# A nanobody against the lectin domain of hemolysin 4

The starting design is a 116-residue nanobody (VHH) that lies against its target with CDR2, CDR3 and part of its framework. The target is the ricin B-type lectin domain of hemolysin 4 from Aeromonas salmonicida.

Target sequence: RPVNLQLGGFDNRCLSAGAEHGLSAVTCDETSAAQSFIYDQYGRYVSALDTRRCLDGNNLGQLQSCRLSLGQRWEWKADSDALSNLSAHQLL

Starting design: EVQLVESGGGLVQPGRSLTLSCAASGFTVSDYGMGWYRQAPGKQRELVAAIFGGSGIYADSVKGRFTISRDNAKNSIYLQMNSLRPEDTALYYCAAYDYDDKKLYWGQGTQVTVSS

Here is the predicted structure of the unmutated complex.
């Protein structure tokens, strides 16, 4: 169920949560809870390390408190092999 | 034709700052996954920073010191490098990821040397 979020075009680099819920790009490690995210029924990527925190396309520098907002809603775009944020209109 | 031209590299002392620029042509920077890589002698090329929308994602070694930005009007991205260290010495490349063909395109690189 949990997945790593690999940066598009940047092989073997994944999003990782760190101090103060900051996000950085690190070597992918499928066993790391800091790199594990769960896609929930509201379209959010929830941190497996702290399930109160979500990936927010309006601020990719830090995980944000989970809320029902377009900034935390993501859709898979198969044409681009990428995630699309519904608020920022960006691919990841 | 996709072209990326880096500039702004140079020789600087530790603790100082530099700003790298990457001018893009043949595509729109907001449509591509844009980033900076670096390669030190004898090492593999590594991701430094990537920009998605208005947000930057950074390697651990530079987070808090480097800032990536994008200027859509100038079709350019930038890397502000503060608190430079000797280990930041490398050839820095602008990179563009095309989500359609799933290939990275590279510039020629600009040299940054941090030495007293």
């Amino acid at each position: 169920r949990p997945v790593n979020l690999q940066l598009g075009g940047f092989d073997n680099r994944c999003l990782s949560a760190g101090a103060e819920h900051g996000l950085s790009a690190v070597t992918c490690d499928e066993t790391s809870a800091a790199q594990s995210f769960i896609y929930d029924q509201y379209g959010r990527y929830v941190s497996a390390l702290d399930t109160r925190r979500c990936l927010d396309g309006n601020n990719l520098g830090q995980l944000q408190s989970c809320r029902l907002s377009l900034g935390q809603r993501w859709e898979w775009k198969a044409d681009s092999d990428a995630l699309s944020n519904l608020s920022a209109h960006q691919l990841l | 034709e996709v072209q990326l031209v880096e500039s702004g590299g140079g020789l600087v002392q530790p603790g100082r700052s530099l700003t790298l620029s990457c001018a893009a042509s043949g595509f729109t920077v907001s449509d591509y996954g844009m980033g900076w890589y670096r390669q030190a002698p004898g090492k593999q090329r590594e991701l430094v920073a990537a920009i998605f929308g208005g947000s930057g994602i950074y390697a651990d070694s530079v987070k808090g010191r480097f800032t990536i930005s994008r200027d859509n009007a100038k079709n350019s991205i930038y890397l502000q490098m503060n608190s430079l260290r000797p280990e930041d010495t490398a050839l820095y490349y602008c990179a563009a990821y095309d989500y359609d063909d799933k290939k990275l395109y590279w510039g020629q690189g600009t040299q940054v040397t941090v030495s007293s």

Numbering is sequential along each chain and follows no antibody scheme. The target's Phe10, on a loop, is surrounded by binder residues Tyr37, Leu47, Ala50 and Phe52. In CDR2, Ile57 covers a largely hydrophobic patch, and Tyr58 pairs backbone to backbone with a target strand at Ala25. CDR3 lays Tyr97 over target Gly8 and Gly9, while its Tyr99 and Lys102 reach the target stretch from Asp79 to Ala82.

All structures and outcomes here are computed predictions, and none has been checked by experiment.

## Round 1: I57V/Y97Q

With I57V/Y97Q, predicted affinity is far lower than for the starting design, which remains the working design. Ile57 originally contacts target Leu15, Ser24, Ala25 and Leu60, and Tyr97 covers target Gly8 and Gly9. The variant shortens the first side chain and replaces the second's ring with a flexible amide. It cannot be placed reliably, and this round alone does not separate the mutations.

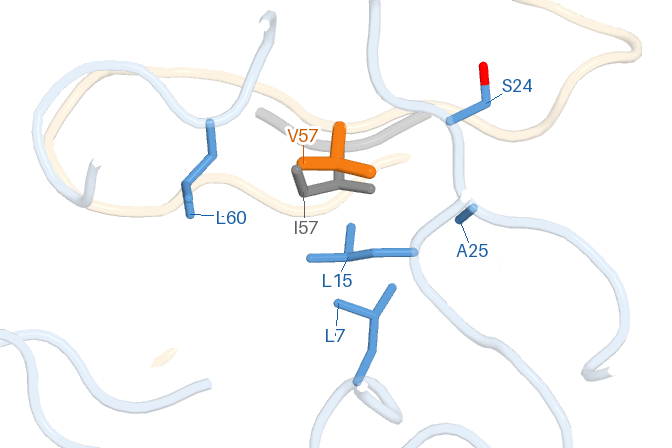
I57V beside target Leu15, Ser24, Ala25 and Leu60, with the old side chain gray, the new one orange and target residues blue. Here and below, any dashes link polar atoms that lie close in one sampled model; the text counts only contacts that most of the models share.

## Round 2: I57V

I57V alone leaves predicted affinity about the same and is not kept. Valine reaches the same target residues as isoleucine, and binder Tyr99 gains a hydrogen bond to the backbone of target Leu91. This points to Y97Q as the damaging mutation in round 1. Glycines leave their backbone exposed, and a flat ring probably covers such a surface better than glutamine does.

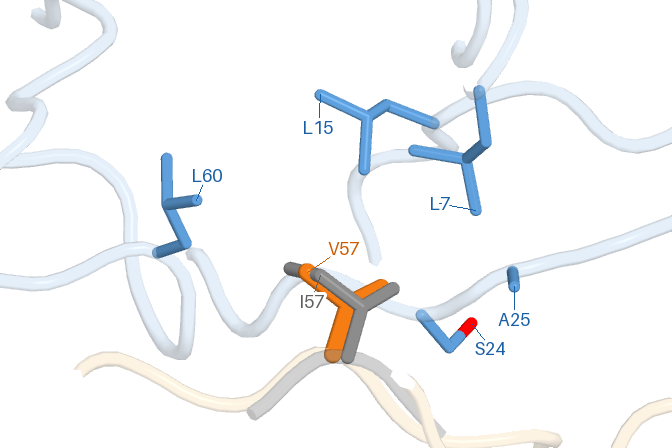
I57V with target Leu7, Leu15, Ser24, Ala25 and Leu60.

## Round 3: A59Q/Y99T

The A59Q/Y99T variant is expected to be a weaker binder and is dropped. In the working design, Ala59 of CDR2 only grazes target Ala25, whereas Tyr99 rests against target Ser80, Ala82 and Leu91. Threonine may be too short to span that surface, or glutamine may crowd the neighbouring strand pairing. With no dependable model of the complex, either remains possible.

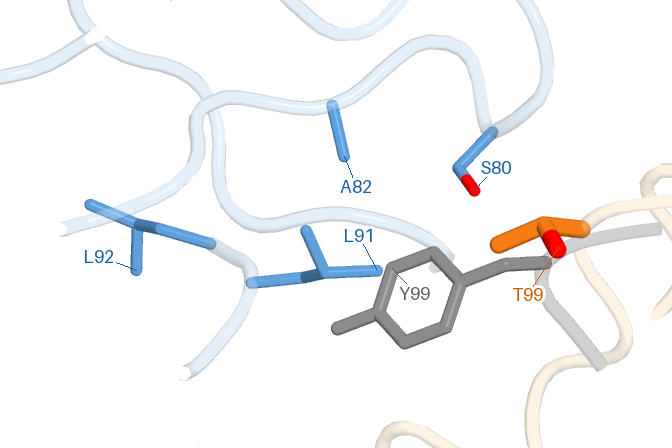
Y99T with target Ser80, Ala82, Leu91 and Leu92.

## Round 4: F52A

F52A makes predicted affinity much lower, so Phe52 stays. Its ring sits among target Leu7, Phe10 and Leu92, and the alanine variant finds no convincing position on the target. A methyl group probably leaves too much of this hydrophobic space empty.

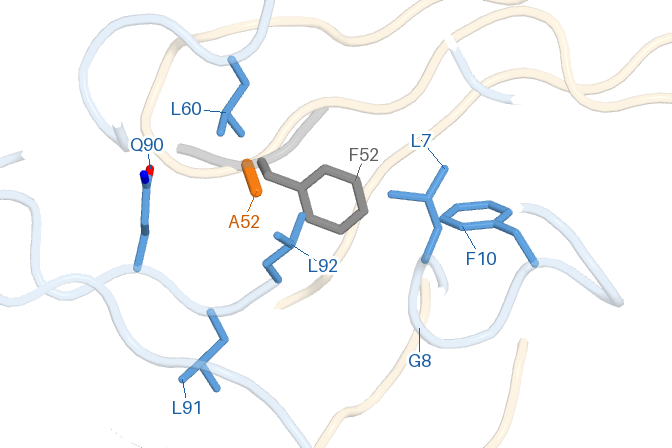
F52A with target residues including Leu7, Phe10 and Leu92.

## Round 5: F52Y/S55Q

Predicted affinity is higher with F52Y/S55Q, which becomes the working design. Tyr52 retains the contacts with target Leu7, Phe10 and Leu92 and adds a hydrogen bond to the backbone of target Gly8. Where Ser55 reaches only target Leu60, the longer Gln55 hydrogen-bonds to the target backbone at Gly57, Asn59 and Leu60 and lies against Asn59 and Leu60.

Elsewhere, binder Ile57 now meets target Leu7, and binder Tyr99 bonds to the backbone of target Leu91. Both mutations bring polar groups to exposed loop backbone, a plausible source of the gain, though neither can be credited alone.

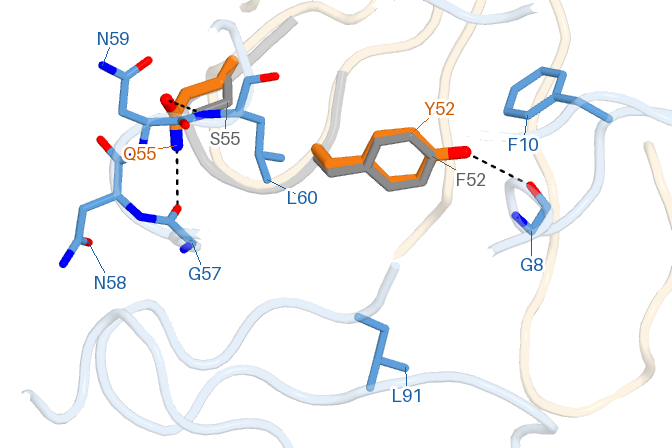
F52Y/S55Q with target residues including Gly8, Phe10, Gly57, Asn59 and Leu60.

## Round 6: Y52V

Y52V is expected to give a weaker binder and is not adopted. Valine touches target Leu60 and Leu92 but gives up Leu7, Phe10 and the hydrogen bond to Gly8. Binder Ile57 also loses target Leu7. Hydrophobic character without reach appears insufficient at position 52.

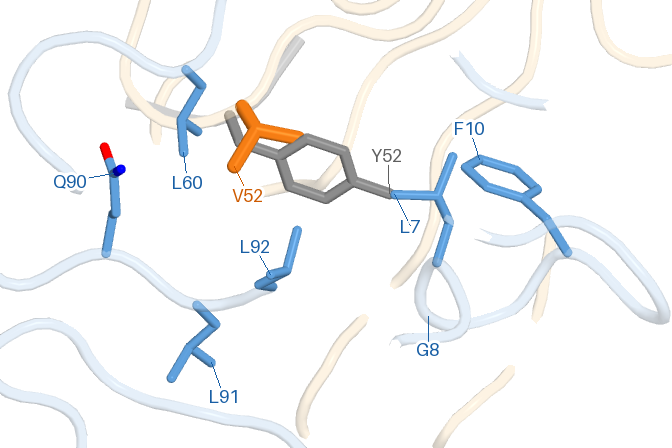
Y52V with target residues including Gly8, Phe10, Leu60 and Leu92.

## Round 7: L104K

Predicted affinity is essentially unchanged by L104K, and the working design keeps leucine. Leu104, in CDR3, just brushes target Gly9, while lysine lies against it and hydrogen-bonds to its backbone. The benefit may be offset by the cost of drawing lysine out of water, or by the lost bond between binder Tyr99 and target Leu91.

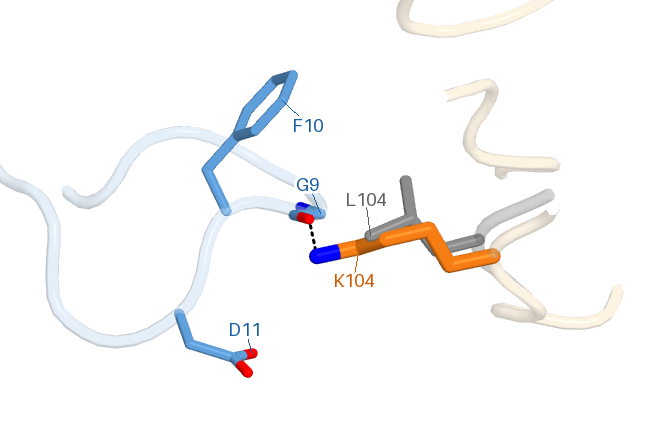
L104K with target Gly9, Phe10 and Asp11.

## Round 8: I57V/L104K

I57V/L104K is expected to bind about as well as the working design and is set aside. Lys104 again bonds to target Gly9, Val57 loses target Ser24, and binder Tyr52 picks up target Leu60. Binder Gln55 loses its hold on target Gly57 and Asn59, which suggests that those hydrogen bonds are either modest contributors or compensated here.

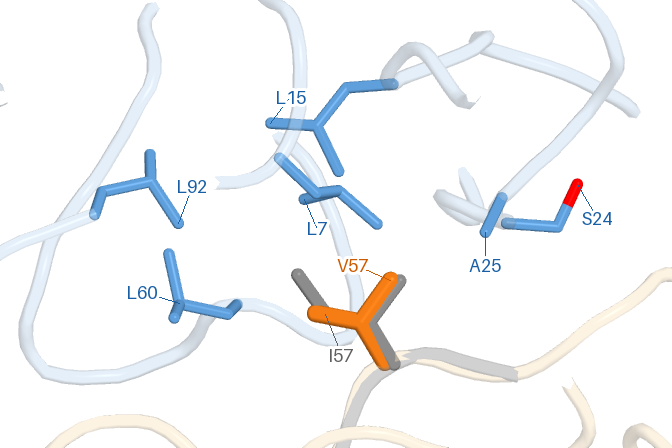
I57V with target residues including Leu7, Leu15, Ser24 and Ala25.

## Round 9: G35A/G53P

G35A/G53P has lower predicted affinity, and both glycines stay. In CDR1, Gly35 has a marginal contact with target Phe10, and Ala35 has no stable one. Pro53 sits more fully against target Gln90 than glycine does, while binder Tyr52 exchanges target Phe10 for Leu91. Added bulk or a stiffer backbone may be shifting the residues around Phe10, and either mutation could be responsible.

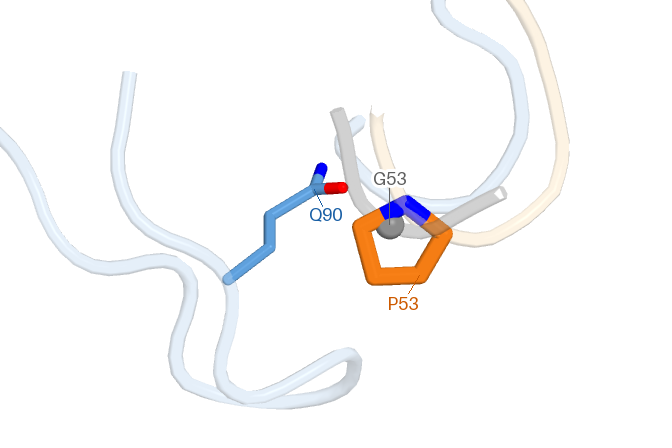
G53P with target Gln90.

## Round 10: Y32R/Q55S

A weaker binder is expected from Y32R/Q55S, so it is dropped. Position 32 in CDR1 makes no lasting target contact as either residue. Ser55 holds target Leu60 but no longer bonds to Gly57 or Asn59. Binder Tyr52 gains contact with target Leu60 and loses its bond to Gly8. The lost hydrogen bonds could explain the result, although an indirect effect of Arg32 is possible.

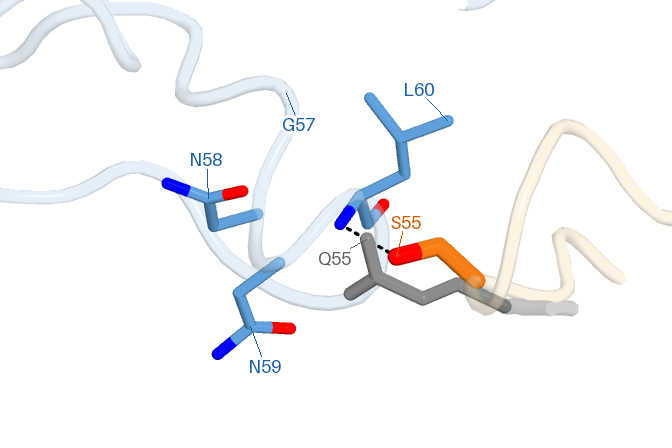
Q55S with target Gly57, Asn58, Asn59 and Leu60.

## Round 11: I57M/Y97D

Predicted affinity is far lower for I57M/Y97D, and neither mutation is kept. Ile57 fits against target Leu7, Leu15, Ser24, Ala25 and Leu60, and Tyr97 against target Gly8 and Gly9, but the variant's placement is too uncertain to assign contacts. Replacing the ring with a short, charged aspartate is the likelier cause, given rounds 1 and 2. The flexible methionine may contribute.

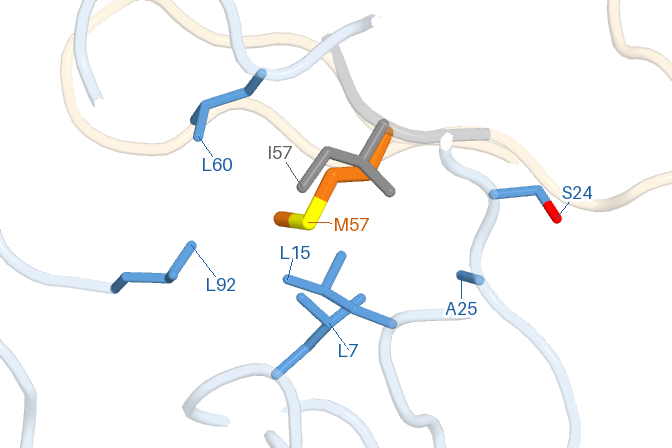
I57M laid onto the earlier design's pose, with target residues including Leu7, Leu15, Ala25 and Leu60.

## Round 12: G33A

The G33A variant is expected to be a stronger binder and becomes the working design. Gly33, in CDR1, skims target Phe10, and alanine lightly touches both Gly8 and Phe10. Binder Tyr97 loses target Gly8, and binder Tyr99 loses its bond to target Leu91. These contacts do not explain the gain well. The methyl group may fill a small gap or steady CDR1.

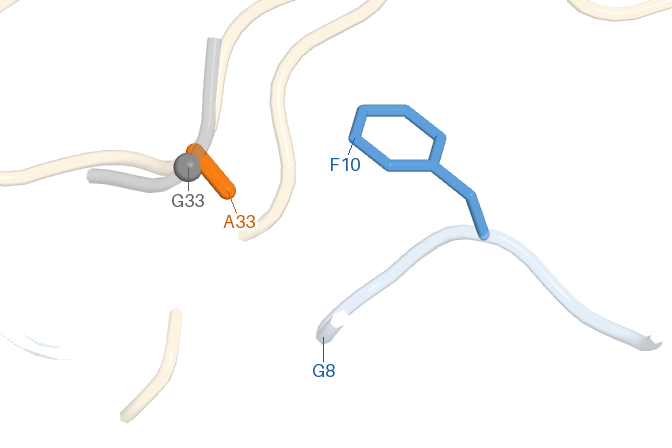
G33A with target Gly8 and Phe10.

## Round 13: T28P/A33G

T28P/A33G lowers predicted affinity and is not carried forward. Neither threonine nor proline at position 28 engages the target steadily. Gly33 gives up alanine's light contacts with target Gly8 and Phe10, while binder Tyr97 regains Gly8. The result fits a reversal of round 12, though proline could also affect CDR1.

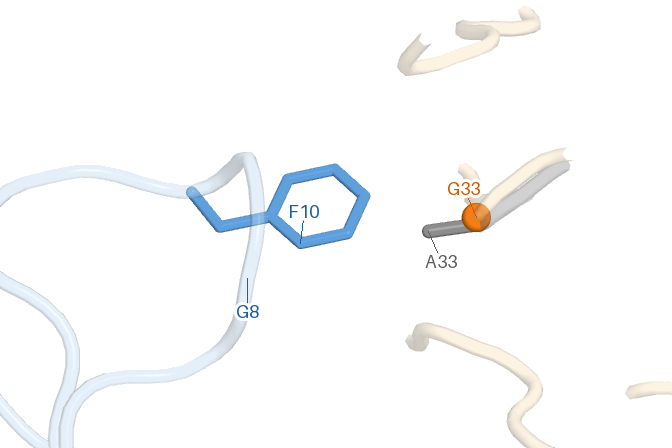
A33G with target Gly8 and Phe10.

## Round 14: Q55S/Y97A

Q55S/Y97A is expected to be a much weaker binder and is discarded. It removes the amide that bonds to the backbone of target Gly57, Asn59 and Leu60, along with the ring over target Gly9. No reliable arrangement of the complex emerges. The drop exceeds that of round 10, which also includes Q55S, hinting that the loss of Tyr97 weighs heavily.

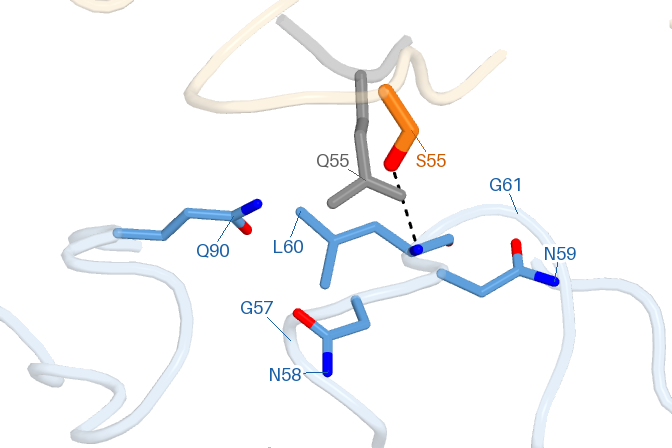
Q55S with target residues including Gly57, Asn59, Leu60 and Gln90.

## Round 15: L104K

With Ala33 now present, L104K again leaves predicted affinity about level and is not kept. Leucine's faint contacts with target Gly9 and Phe10 give way to a hydrogen bond to the Gly9 backbone, and the backbone of binder Gly53 bonds to target Gln90. Such bonds may do little more than replace bonds to water.

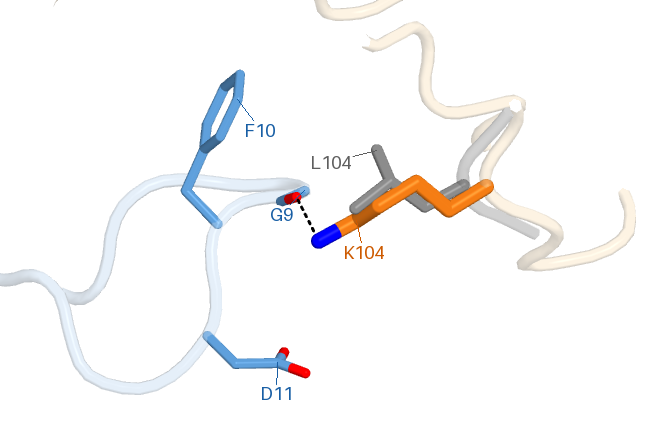
L104K beside target Gly9, Phe10 and Asp11.

## Round 16: Y52R

Y52R gives higher predicted affinity and joins the working design. Like tyrosine, arginine bonds to the backbone of target Gly8 and contacts Phe10 and Leu92, though it loses Leu7. In CDR3, Tyr97 regains target Gly8 and Leu104 settles against target Phe10. Binder Ile57 loses target Leu7, and binder Lys63 loses its bond to target Gly61.

With contacts both gained and lost, the cause is uncertain. Arginine's charged tip may be a better donor to the target backbone, while its long stem preserves much of the hydrophobic contact.

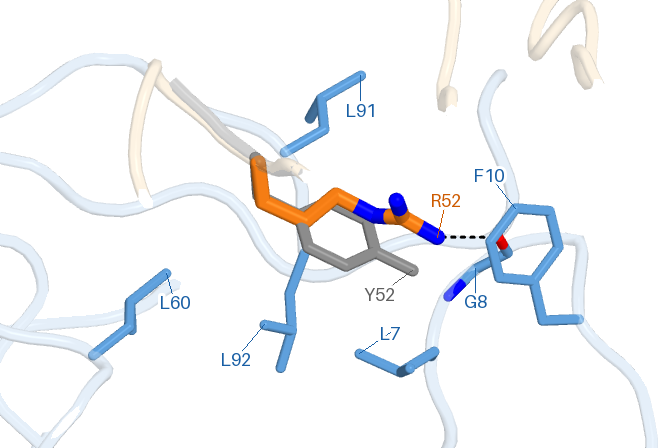
Y52R with target residues including Leu7, Gly8, Phe10 and Leu92.

## Round 17: G53A/Y97N

For G53A/Y97N, predicted affinity is far lower, and the working design stands. Ala53 turns glycine's slight contact with target Gln90 into a fuller one with a backbone hydrogen bond. Asn97 keeps target Gly9 but loses Gly8, which binder Tyr99 now touches. Binder Lys102 lets go of target Asp79 and Ser80, while binder Lys63 regains target Gly61. Losing the ring may unsettle CDR3, in line with the other replacements of Tyr97, but G53A is not tested alone.

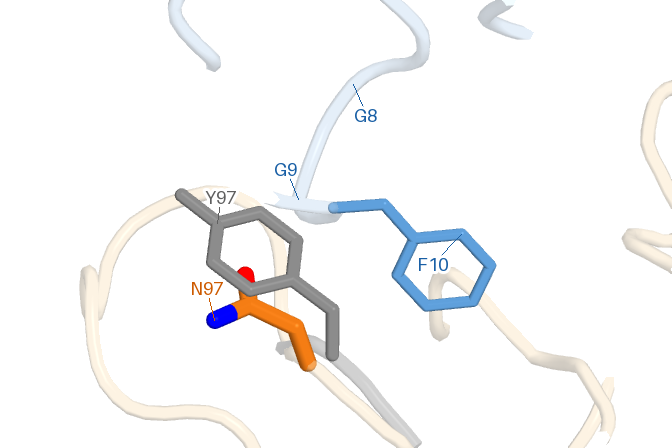
Y97N with target Gly8, Gly9 and Phe10.

## Round 18: A50L

A50L is expected to produce a far weaker binder and is rejected. Ala50, in CDR2, lies against target Phe10, and leucine reaches both Phe10 and Leu7, so the contacts alone do not account for the drop. The larger side chain probably crowds the space that the Phe10 ring occupies.

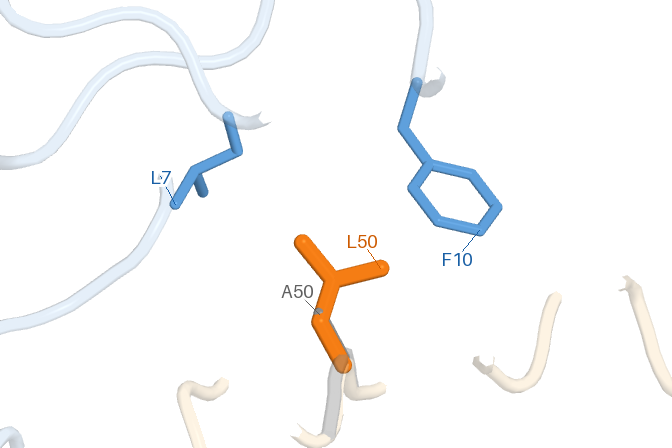
A50L with target Leu7 and Phe10.

## The resulting design: G33A/F52R/S55Q

The best design overall is the working design from round 16. It carries Gln55 from round 5, Ala33 from round 12 and Arg52, reached by way of tyrosine. Its predicted affinity is far higher than the starting design's, and its interface is modelled with confidence.

Final sequence: EVQLVESGGGLVQPGRSLTLSCAASGFTVSDYAMGWYRQAPGKQRELVAAIRGGQGIYADSVKGRFTISRDNAKNSIYLQMNSLRPEDTALYYCAAYDYDDKKLYWGQGTQVTVSS

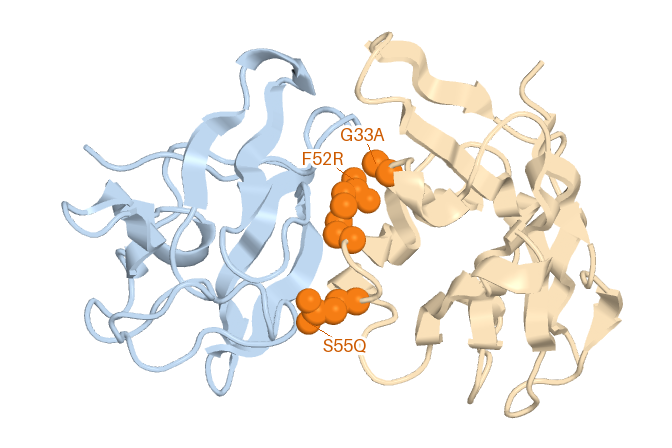
The whole final complex, with the target pale blue, the binder pale orange and the side chains that differ from the start as orange spheres.

## What this target wants from a binder

The predictions favor a binder that encloses target Phe10 without crowding it. Binder Tyr37, Leu47, Ala50, Arg52 and Leu104 surround the ring, and alanine is preferred to glycine nearby at position 33. Position 52 does best with a long side chain that reaches target Phe10 and Leu92 and donates a hydrogen bond to the Gly8 backbone, with arginine ahead of tyrosine.

Around this core, the predictions favor binder Tyr97 over target Gly8 and Gly9, and isoleucine or valine at position 57 against target Leu15, Ala25 and Leu60. Binder Gln55 along the target backbone near Leu60 and binder Tyr99 against target Ser80, Ala82 and Leu91 also look worth keeping, though the evidence comes only from paired mutations. Position 104 accepts leucine or lysine.

The changes to avoid, by these predictions, are a short side chain at binder position 52, a bulky one at 50 and a small or polar non-aromatic one at 97. Replacing binder Gly35 and Gly53 with alanine and proline together is also disfavored.